An arginine on a helix stands out at this site, offering a positive charge beside a patch of leucines and a valine. It belongs to the target, an HTH LytTR-type domain-containing protein from Alcaligenaceae.

Target sequence: MARIIKRVMAVTVSGTGSPGVLVVGRDAAFCRRLSAQLRTLARRLPLHLLPPAVGADQARRADPAPGVALLDLGLPDAQGYALARAWERSGPRLVLLLPSLDSLPQAEQLRASDLLVPPIRIDRLEQALRQALGTGPSPDALMAHGRDGTVAVPVEEVLYLRADGKYVSLRTRQGEFLTDRALADLSRAFPERFIQAHRNALVARSAIAGARLVTPELTGGDADPYWELLLHGVPDRIAVARRRWPLVRRCLPQGRAAQSLSPEAI

The binder is a nanobody, numbered sequentially along its chain, that starts as: QVQLVETGGGLVQPGGSLRLSCTASGFNFGVKFMTWYRQAPGKQRELVAVIESFNGDTNYTDSVRGRFTISRDNTKNMVYLQMNSLKPEDTAVYYCNVAGNKSWGQGTQVTVSS

The predicted pose of the binder on its target:
Amino acid sequence: MARIIKRVMAVTVSGTGSPGVLVVGRDAAFCRRLSAQLRTLARRLPLHLLPPAVGADQARRADPAPGVALLDLGLPDAQGYALARAWERSGPRLVLLLPSLDSLPQAEQLRASDLLVPPIRIDRLEQALRQALGTGPSPDALMAHGRDGTVAVPVEEVLYLRADGKYVSLRTRQGEFLTDRALADLSRAFPERFIQAHRNALVARSAIAGARLVTPELTGGDADPYWELLLHGVPDRIAVARRRWPLVRRCLPQGRAAQSLSPEAI
Amino acid sequence: QVQLVETGGGLVQPGGSLRLSCTASGFNFGVKFMTWYRQAPGKQRELVAVIESFNGDTNYTDSVRGRFTISRDNTKNMVYLQMNSLKPEDTAVYYCNVAGNKSWGQGTQVTVSS
Repeated sequence: MARIIKRVMAVTVSGTGSPGVLVVGRDAAFCRRLSAQLRTLARRLPLHLLPPAVGADQARRADPAPGVALLDLGLPDAQGYALARAWERSGPRLVLLLPSLDSLPQAEQLRASDLLVPPIRIDRLEQALRQALGTGPSPDALMAHGRDGTVAVPVEEVLYLRADGKYVSLRTRQGEFLTDRALADLSRAFPERFIQAHRNALVARSAIAGARLVTPELTGGDADPYWELLLHGVPDRIAVARRRWPLVRRCLPQGRAAQSLSPEAI
Repeated sequence: QVQLVETGGGLVQPGGSLRLSCTASGFNFGVKFMTWYRQAPGKQRELVAVIESFNGDTNYTDSVRGRFTISRDNTKNMVYLQMNSLKPEDTAVYYCNVAGNKSWGQGTQVTVSS
């Protein structure tokens, strides 16, 4: 279990256990299908699943009041939209379930932790619930293992990830952690945040402080020069595969691409 | 300050193909999805396709499902719409966008001649 998630939940849910999660659906079959997915996710998330509500009237009468609601915008007579608006200021955190893709422009006008476009996949539902449970605009997080147990590491704090044998390590300013996520999956999940510098390394675009050309002289002279990335706030260096350098170079800060930057000189 | 530049539109015969491109810049990290919309003369702008950032999942309106493919190139900050088996009713100005952004680019005109 993630220590960071446990700490955040303990701080934000004082005096109560796991937040109550309410499904509000158009009919019992919809609610049953979604509840089954939530029971699967309850093995990995601190969820207390409340009895589902069929329709807006049952949702308004939910007891205890939910901390998080999965709200079907396909409720009859636009009642899903009405309920979402009623809950914007003083209701549960919302995950909106769109009845069809056509609803996306209107649904974007509502205040919610996330919007789910059909079909609703379990991994996407998990991401949405993690955002809603995180109590605000908190972005995505990666579950990782540190010295003191499992923690949730905010993705924006990850400087780089590196595959090392059977594990993927992730580096932050606060230390190094292990994740069981594959690099390929992480690259696909966060394409705007990370760039692949090497088949075994993803680097946060925002973490790149510069690059330097390294000319190895030690091992018999058969090693060609290669580029290394310099990173903000840590002394670590990330080698760039020759085929990746043209793409990685575009991520460098203006005016630093041709100059070696030494973290020690600063 | 999101900037969106759509290209690749043109005139094509029914049954033909076009590939639209969108360069999106100036958005922050964590964009949840990217979209294509279209607006035919005299009609409201309508959603055509979406691609999610989390897992690359795609979805389409019924009128284009099976004919259009949205895709993304993470290394180039590009989103594409491959349009096959084009019909006259696909004639429109096509726009891309990113989640949460209210501003629009100039769009790119697609005309399918009868």

The arginine is target R124, which initially forms a salt bridge with binder E52. Every structure here is predicted, and every gain or loss in binding is computed from those structures, not measured. Each design is made from the working design, the best so far, and compared with it.

Problem: Binder A99, in CDR3, only grazes target E108. What follows from changing A to S at position 99?

Solution: Predicted affinity rises, and S99 enters the working design. Serine also just grazes E108, so the contacts do not explain the gain.

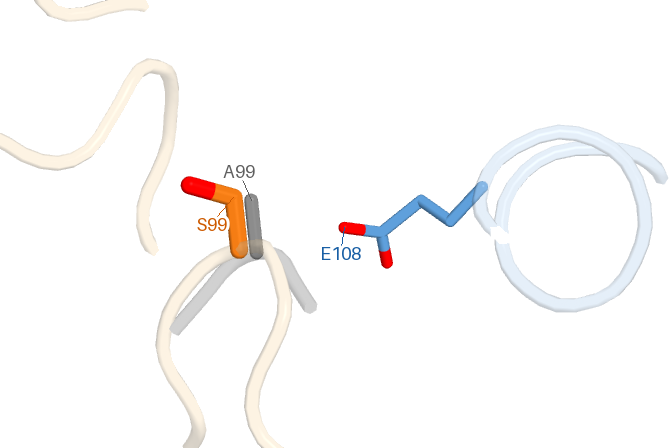
A to S at position 99 beside target E108, with the old side chain gray, the new one orange and the target blue. These views use one predicted model apiece and draw its polar contacts as dashes; the text counts only contacts that most of the models share.

Problem: In CDR2, N59 rests against target L101 and V117 and hydrogen-bonds to the backbone of P118. How does N to Y at position 59 fare?

Solution: It comes out ahead in the prediction and is kept. Tyrosine retains both packing partners but not the hydrogen bond, and as the pose shifts, binder G100 loses its backbone bond to target E108. The ring probably covers the hydrophobic patch well enough to outweigh those losses.

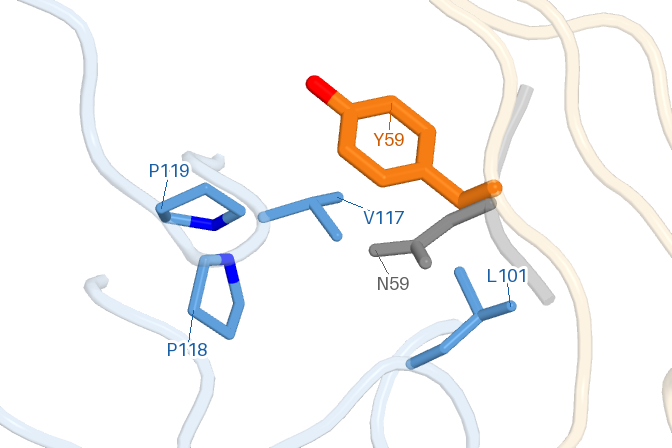
N to Y at position 59, with target L101, V117, P118 and P119.

Problem: N55, also in CDR2, brushes target R121 and D123. What does N to D at position 55 do?

Solution: Predicted affinity falls sharply. Aspartate hydrogen-bonds to target Q127 in a shifted pose. New contacts form with target A141, M143 and A152, but binder F33 leaves target V117 and binder F54 leaves Q127, apparently a poor exchange.

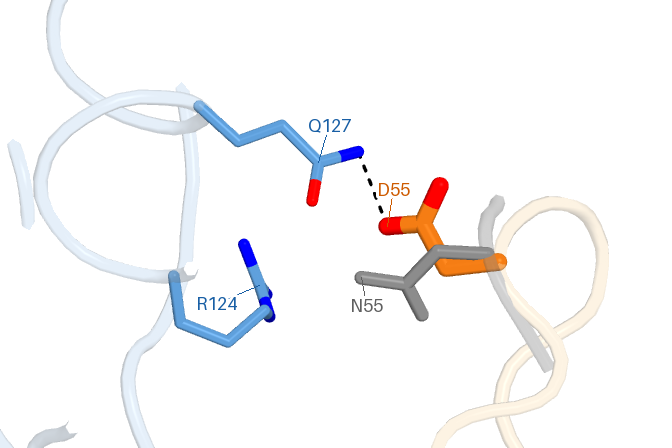
N to D at position 55, with target R124 and Q127.

Problem: G30, in CDR1, has no steady target contact. What if G to N at position 30 accompanies N to D at position 55, near target R121 and D123?

Solution: The pair is disfavored by the calculation, though less than D55 alone. The pose shifts, and D55 forms a salt bridge with R121 but sits near the like charge of D123, which may offset it. N30 seems to soften the loss without any steady contact of its own.

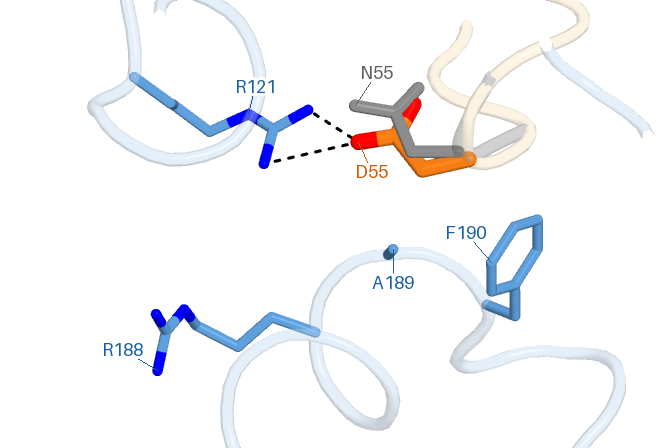
N to D at position 55, with target R121, R188, A189 and F190.

Problem: The working design's Y59 lies against target L101 and V117. What happens with Y to S at position 59?

Solution: This is a poorer predicted binder. Serine reaches only L101, and binder L47 loses target P105. Binder F29 and G100 gain contacts, but these seem not to replace the ring's coverage.

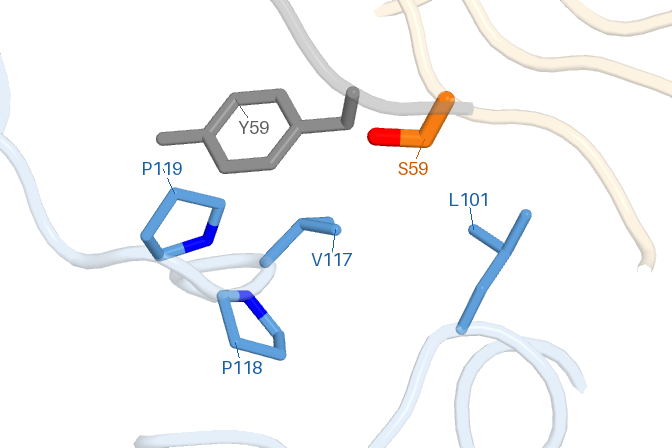
Y to S at position 59, with target L101, V117, P118 and P119.

Problem: V50, in CDR2, nestles against target L101 and L104. How does V to I at position 50 compare?

Solution: Predicted affinity is lower. Isoleucine keeps only L104, and the shifted pose separates binder F33 from target V117 and binder L47 from target P105, although G100 regains its hydrogen bond. The extra methyl group may crowd a snug fit.

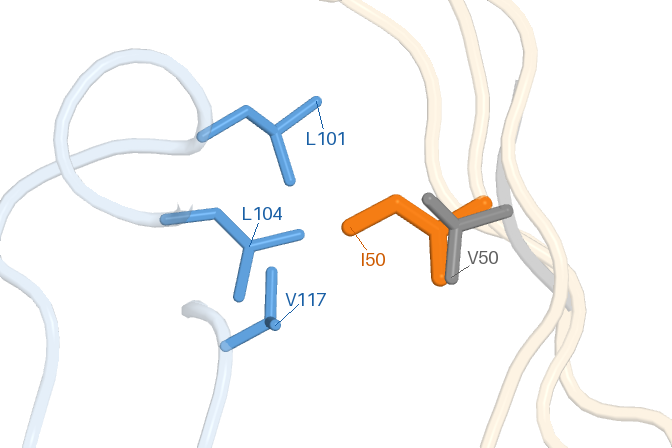
V to I at position 50, with target L101, L104 and V117.

Problem: K32, in CDR1, leans on target D114 and hydrogen-bonds to Q131 and the backbone of S113. What comes of K to H at position 32?

Solution: The design comes out behind in the prediction. The pose shifts, both hydrogen bonds go, and histidine scarcely reaches D114. Lysine's length and positive charge likely suit this polar, acidic spot better.

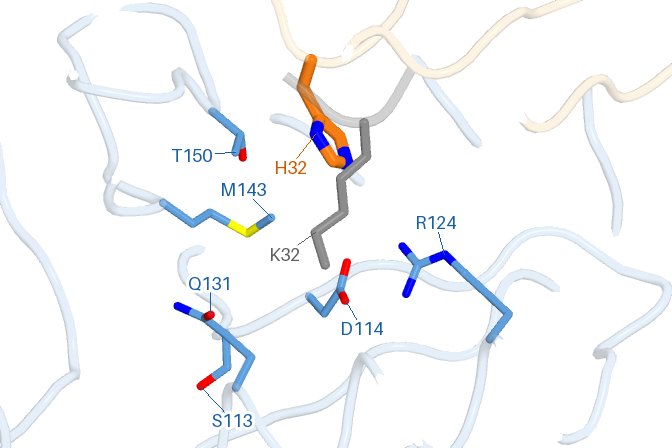
K to H at position 32, with target residues including S113, D114 and Q131.

Problem: Binder D57 forms a salt bridge with target R121, while binder S99 grazes target E108. What about D to W at position 57 with S to H at position 99?

Solution: Predicted affinity is about the same, so the working design stays. W57 lies against R121, and H99 hydrogen-bonds to E108 and touches target L115. These gains may be cancelled by losing the salt bridge and, in the shifted pose, the contacts of binder F33 and Y37 with target L104 and P105, respectively.

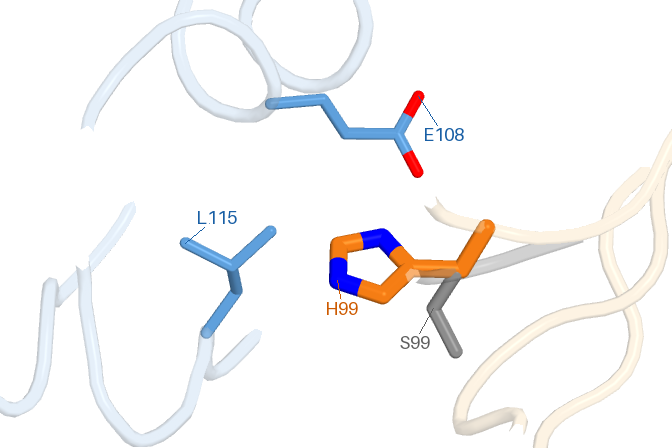
S to H at position 99, with target E108 and L115.

Problem: Binder Y59 covers target L101 and V117. What is the effect of Y to D at position 59?

Solution: The change is strongly disfavored by the calculation. No reliable pose emerges, so there are no contacts to read. A short, charged side chain is plausibly costly against hydrophobic residues, which cannot replace the water it gives up.

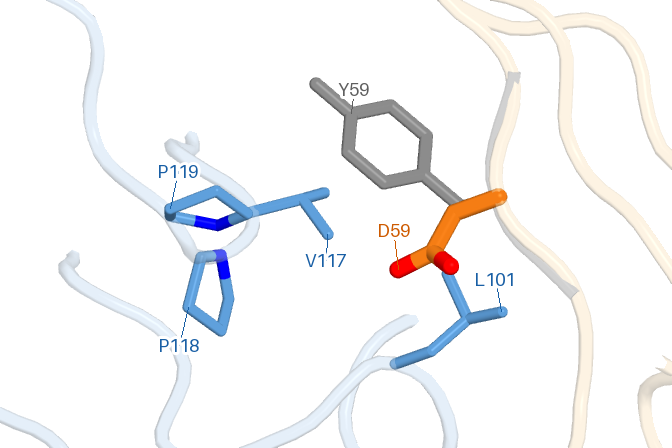
Y to D at position 59, overlaid on the earlier pose with target L101, V117, P118 and P119.

Problem: With binder Y59 on target L101 and V117, and binder S99 just reaching target E108, how does Y to S at position 59 combine with S to E at position 99?

Solution: Predicted affinity is far lower. S59 touches only L101, E99 grazes E108, and the pose shifts, taking binder F33 off V117. Since S59 alone costs less, E99 appears to add to the loss, perhaps through repulsion between the glutamates.

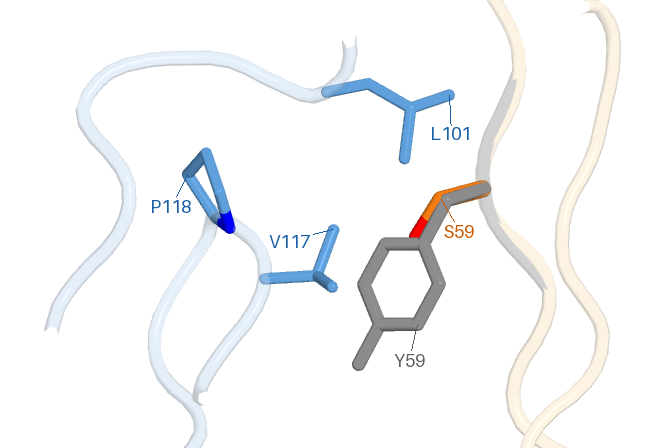
Y to S at position 59, with target L101, V117 and P118.

Problem: F33, in CDR1, sits among target L104, L115 and V117, and binder E52 pairs with target R124. What results from F to Y at position 33 with E to D at position 52?

Solution: This is a better predicted binder, and both changes are carried forward. Y33 keeps the packing and adds hydrogen bonds to R124 and the backbone of L115. D52 preserves the salt bridge and also presses against R124. The new hydroxyl and shorter acid may fit together around the arginine, but their contributions cannot be separated.

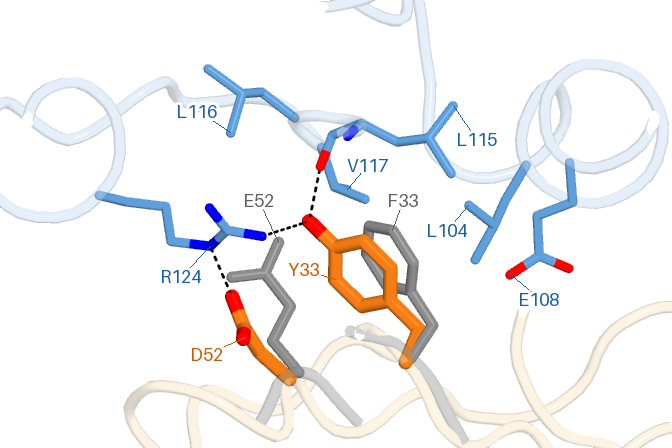
F to Y at position 33 and E to D at position 52, with target residues including L104, L115, V117 and R124.

Problem: Binder D52 and D57 now form salt bridges with target R124 and R121, respectively. Where do D to E at position 52 and D to S at position 57 lead?

Solution: Predicted affinity falls. E52 keeps its bridge, but S57 offers R121 only a hydrogen bond. In the shifted pose, binder Y33 turns to target E108, giving up V117 and its bond to L115. Either the lost charge pair or the displaced ring could be responsible.

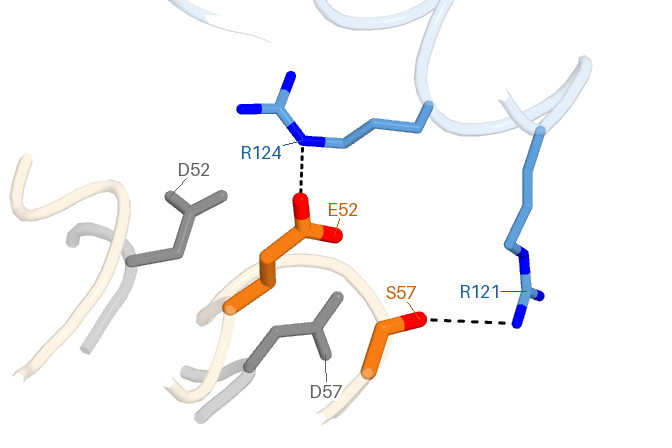
D to E at position 52 and D to S at position 57, with target R121 and R124.

Problem: F54, in CDR2, rests on target R124 and Q127, while G100, in CDR3, skims target E108. How do F to W at position 54 and G to A at position 100 fare?

Solution: The pair is favored by the calculation and joins the working design. W54 meets the same partners with a broader ring, and A100 settles against E108. Either or both may help by burying more surface.

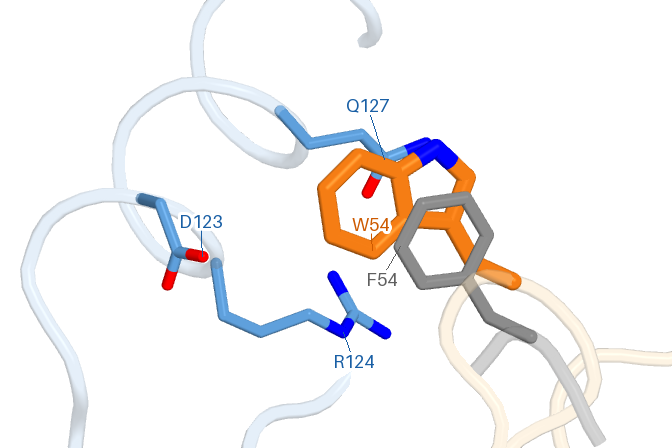
F to W at position 54, with target D123, R124 and Q127.

Problem: Binder F27 has no steady target contact, whereas Y33 touches target L104, L115 and V117 and hydrogen-bonds to L115 and R124. What follows from F to Y at position 27 with Y to Q at position 33?

Solution: The design comes out far behind in the prediction. Y27 reaches target F177 and binder G30 bonds to target E157, but Q33 retains only L104 and the L115 backbone bond, and binder A100 loses target E108. The missing ring at 33 is the likelier cause, though it is not tested alone.

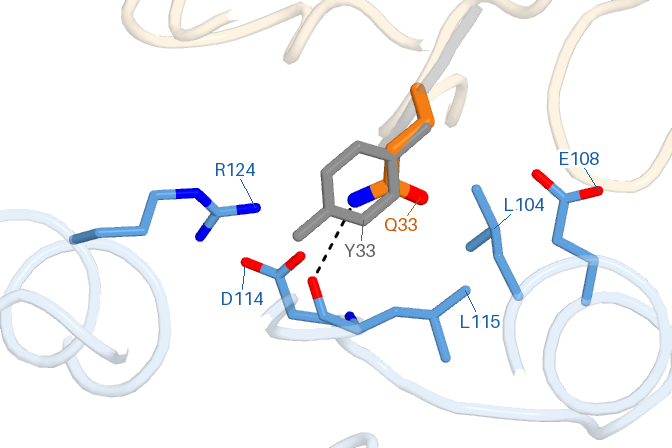
Y to Q at position 33, with target residues including L104, L115 and R124.

Problem: Binder Y33 engages target L104, L115, V117 and R124, and binder Y59 covers target L101 and V117. What happens with Y to S at position 33 and Y to F at position 59?

Solution: The result is a much poorer predicted binder, with no trustworthy pose. Phenylalanine keeps a ring while serine discards one, so position 33 is the stronger suspect, but neither change is isolated.

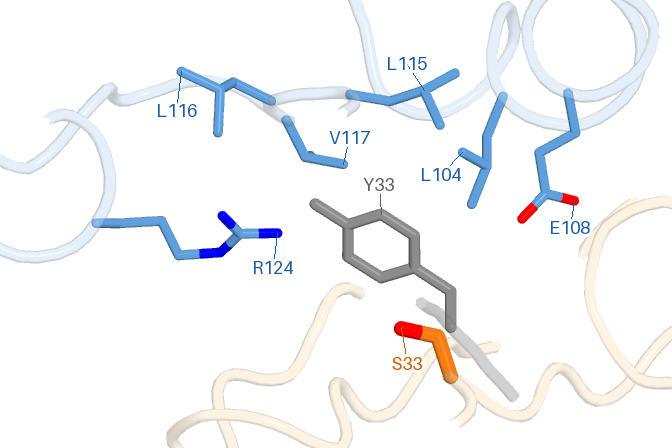
Y to S at position 33, overlaid on the earlier pose with target residues including L104, L115, V117 and R124.

The best design overall carries Y33, D52, W54, Y59, S99 and A100. Its predicted affinity is far higher than the starting design's, and its interface is modelled with confidence.

Final sequence: QVQLVETGGGLVQPGGSLRLSCTASGFNFGVKYMTWYRQAPGKQRELVAVIDSWNGDTYYTDSVRGRFTISRDNTKNMVYLQMNSLKPEDTAVYYCNVSANKSWGQGTQVTVSS

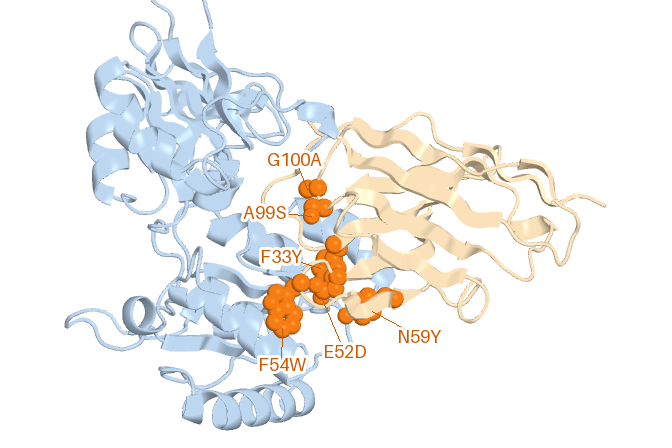
The final complex, with the target pale blue, the binder pale orange and the side chains that differ from the start as orange spheres.

The predictions favor a binder that covers the target's hydrophobic patch of L101, L104, L115 and V117 with well-fitted side chains. That means tyrosine at 59, valine at 50, and at 33 a tyrosine whose hydroxyl also finds partners. Binder framework residues Y37 and L47 extend this cover to target P105, while binder F29, never varied, occupies a separate patch that includes target V153, P154 and F177.

At the target's arginines, the favored design places binder D52 against R124 and binder D57 against R121, with a broad aromatic at 54 resting on R124 and Q127. Near target E108 it uses small, neutral residues, serine at 99 and alanine at 100. The gains at 33 and 52, like those at 54 and 100, are supported only as pairs.

The predictions argue against small or acidic residues at 59, isoleucine at 50, histidine in place of lysine at 32, aspartate at 55 and, probably, glutamate at 99 or loss of the ring at 33. They also suggest judging any new hydrogen bond or salt bridge against the packing that is lost elsewhere when the pose moves.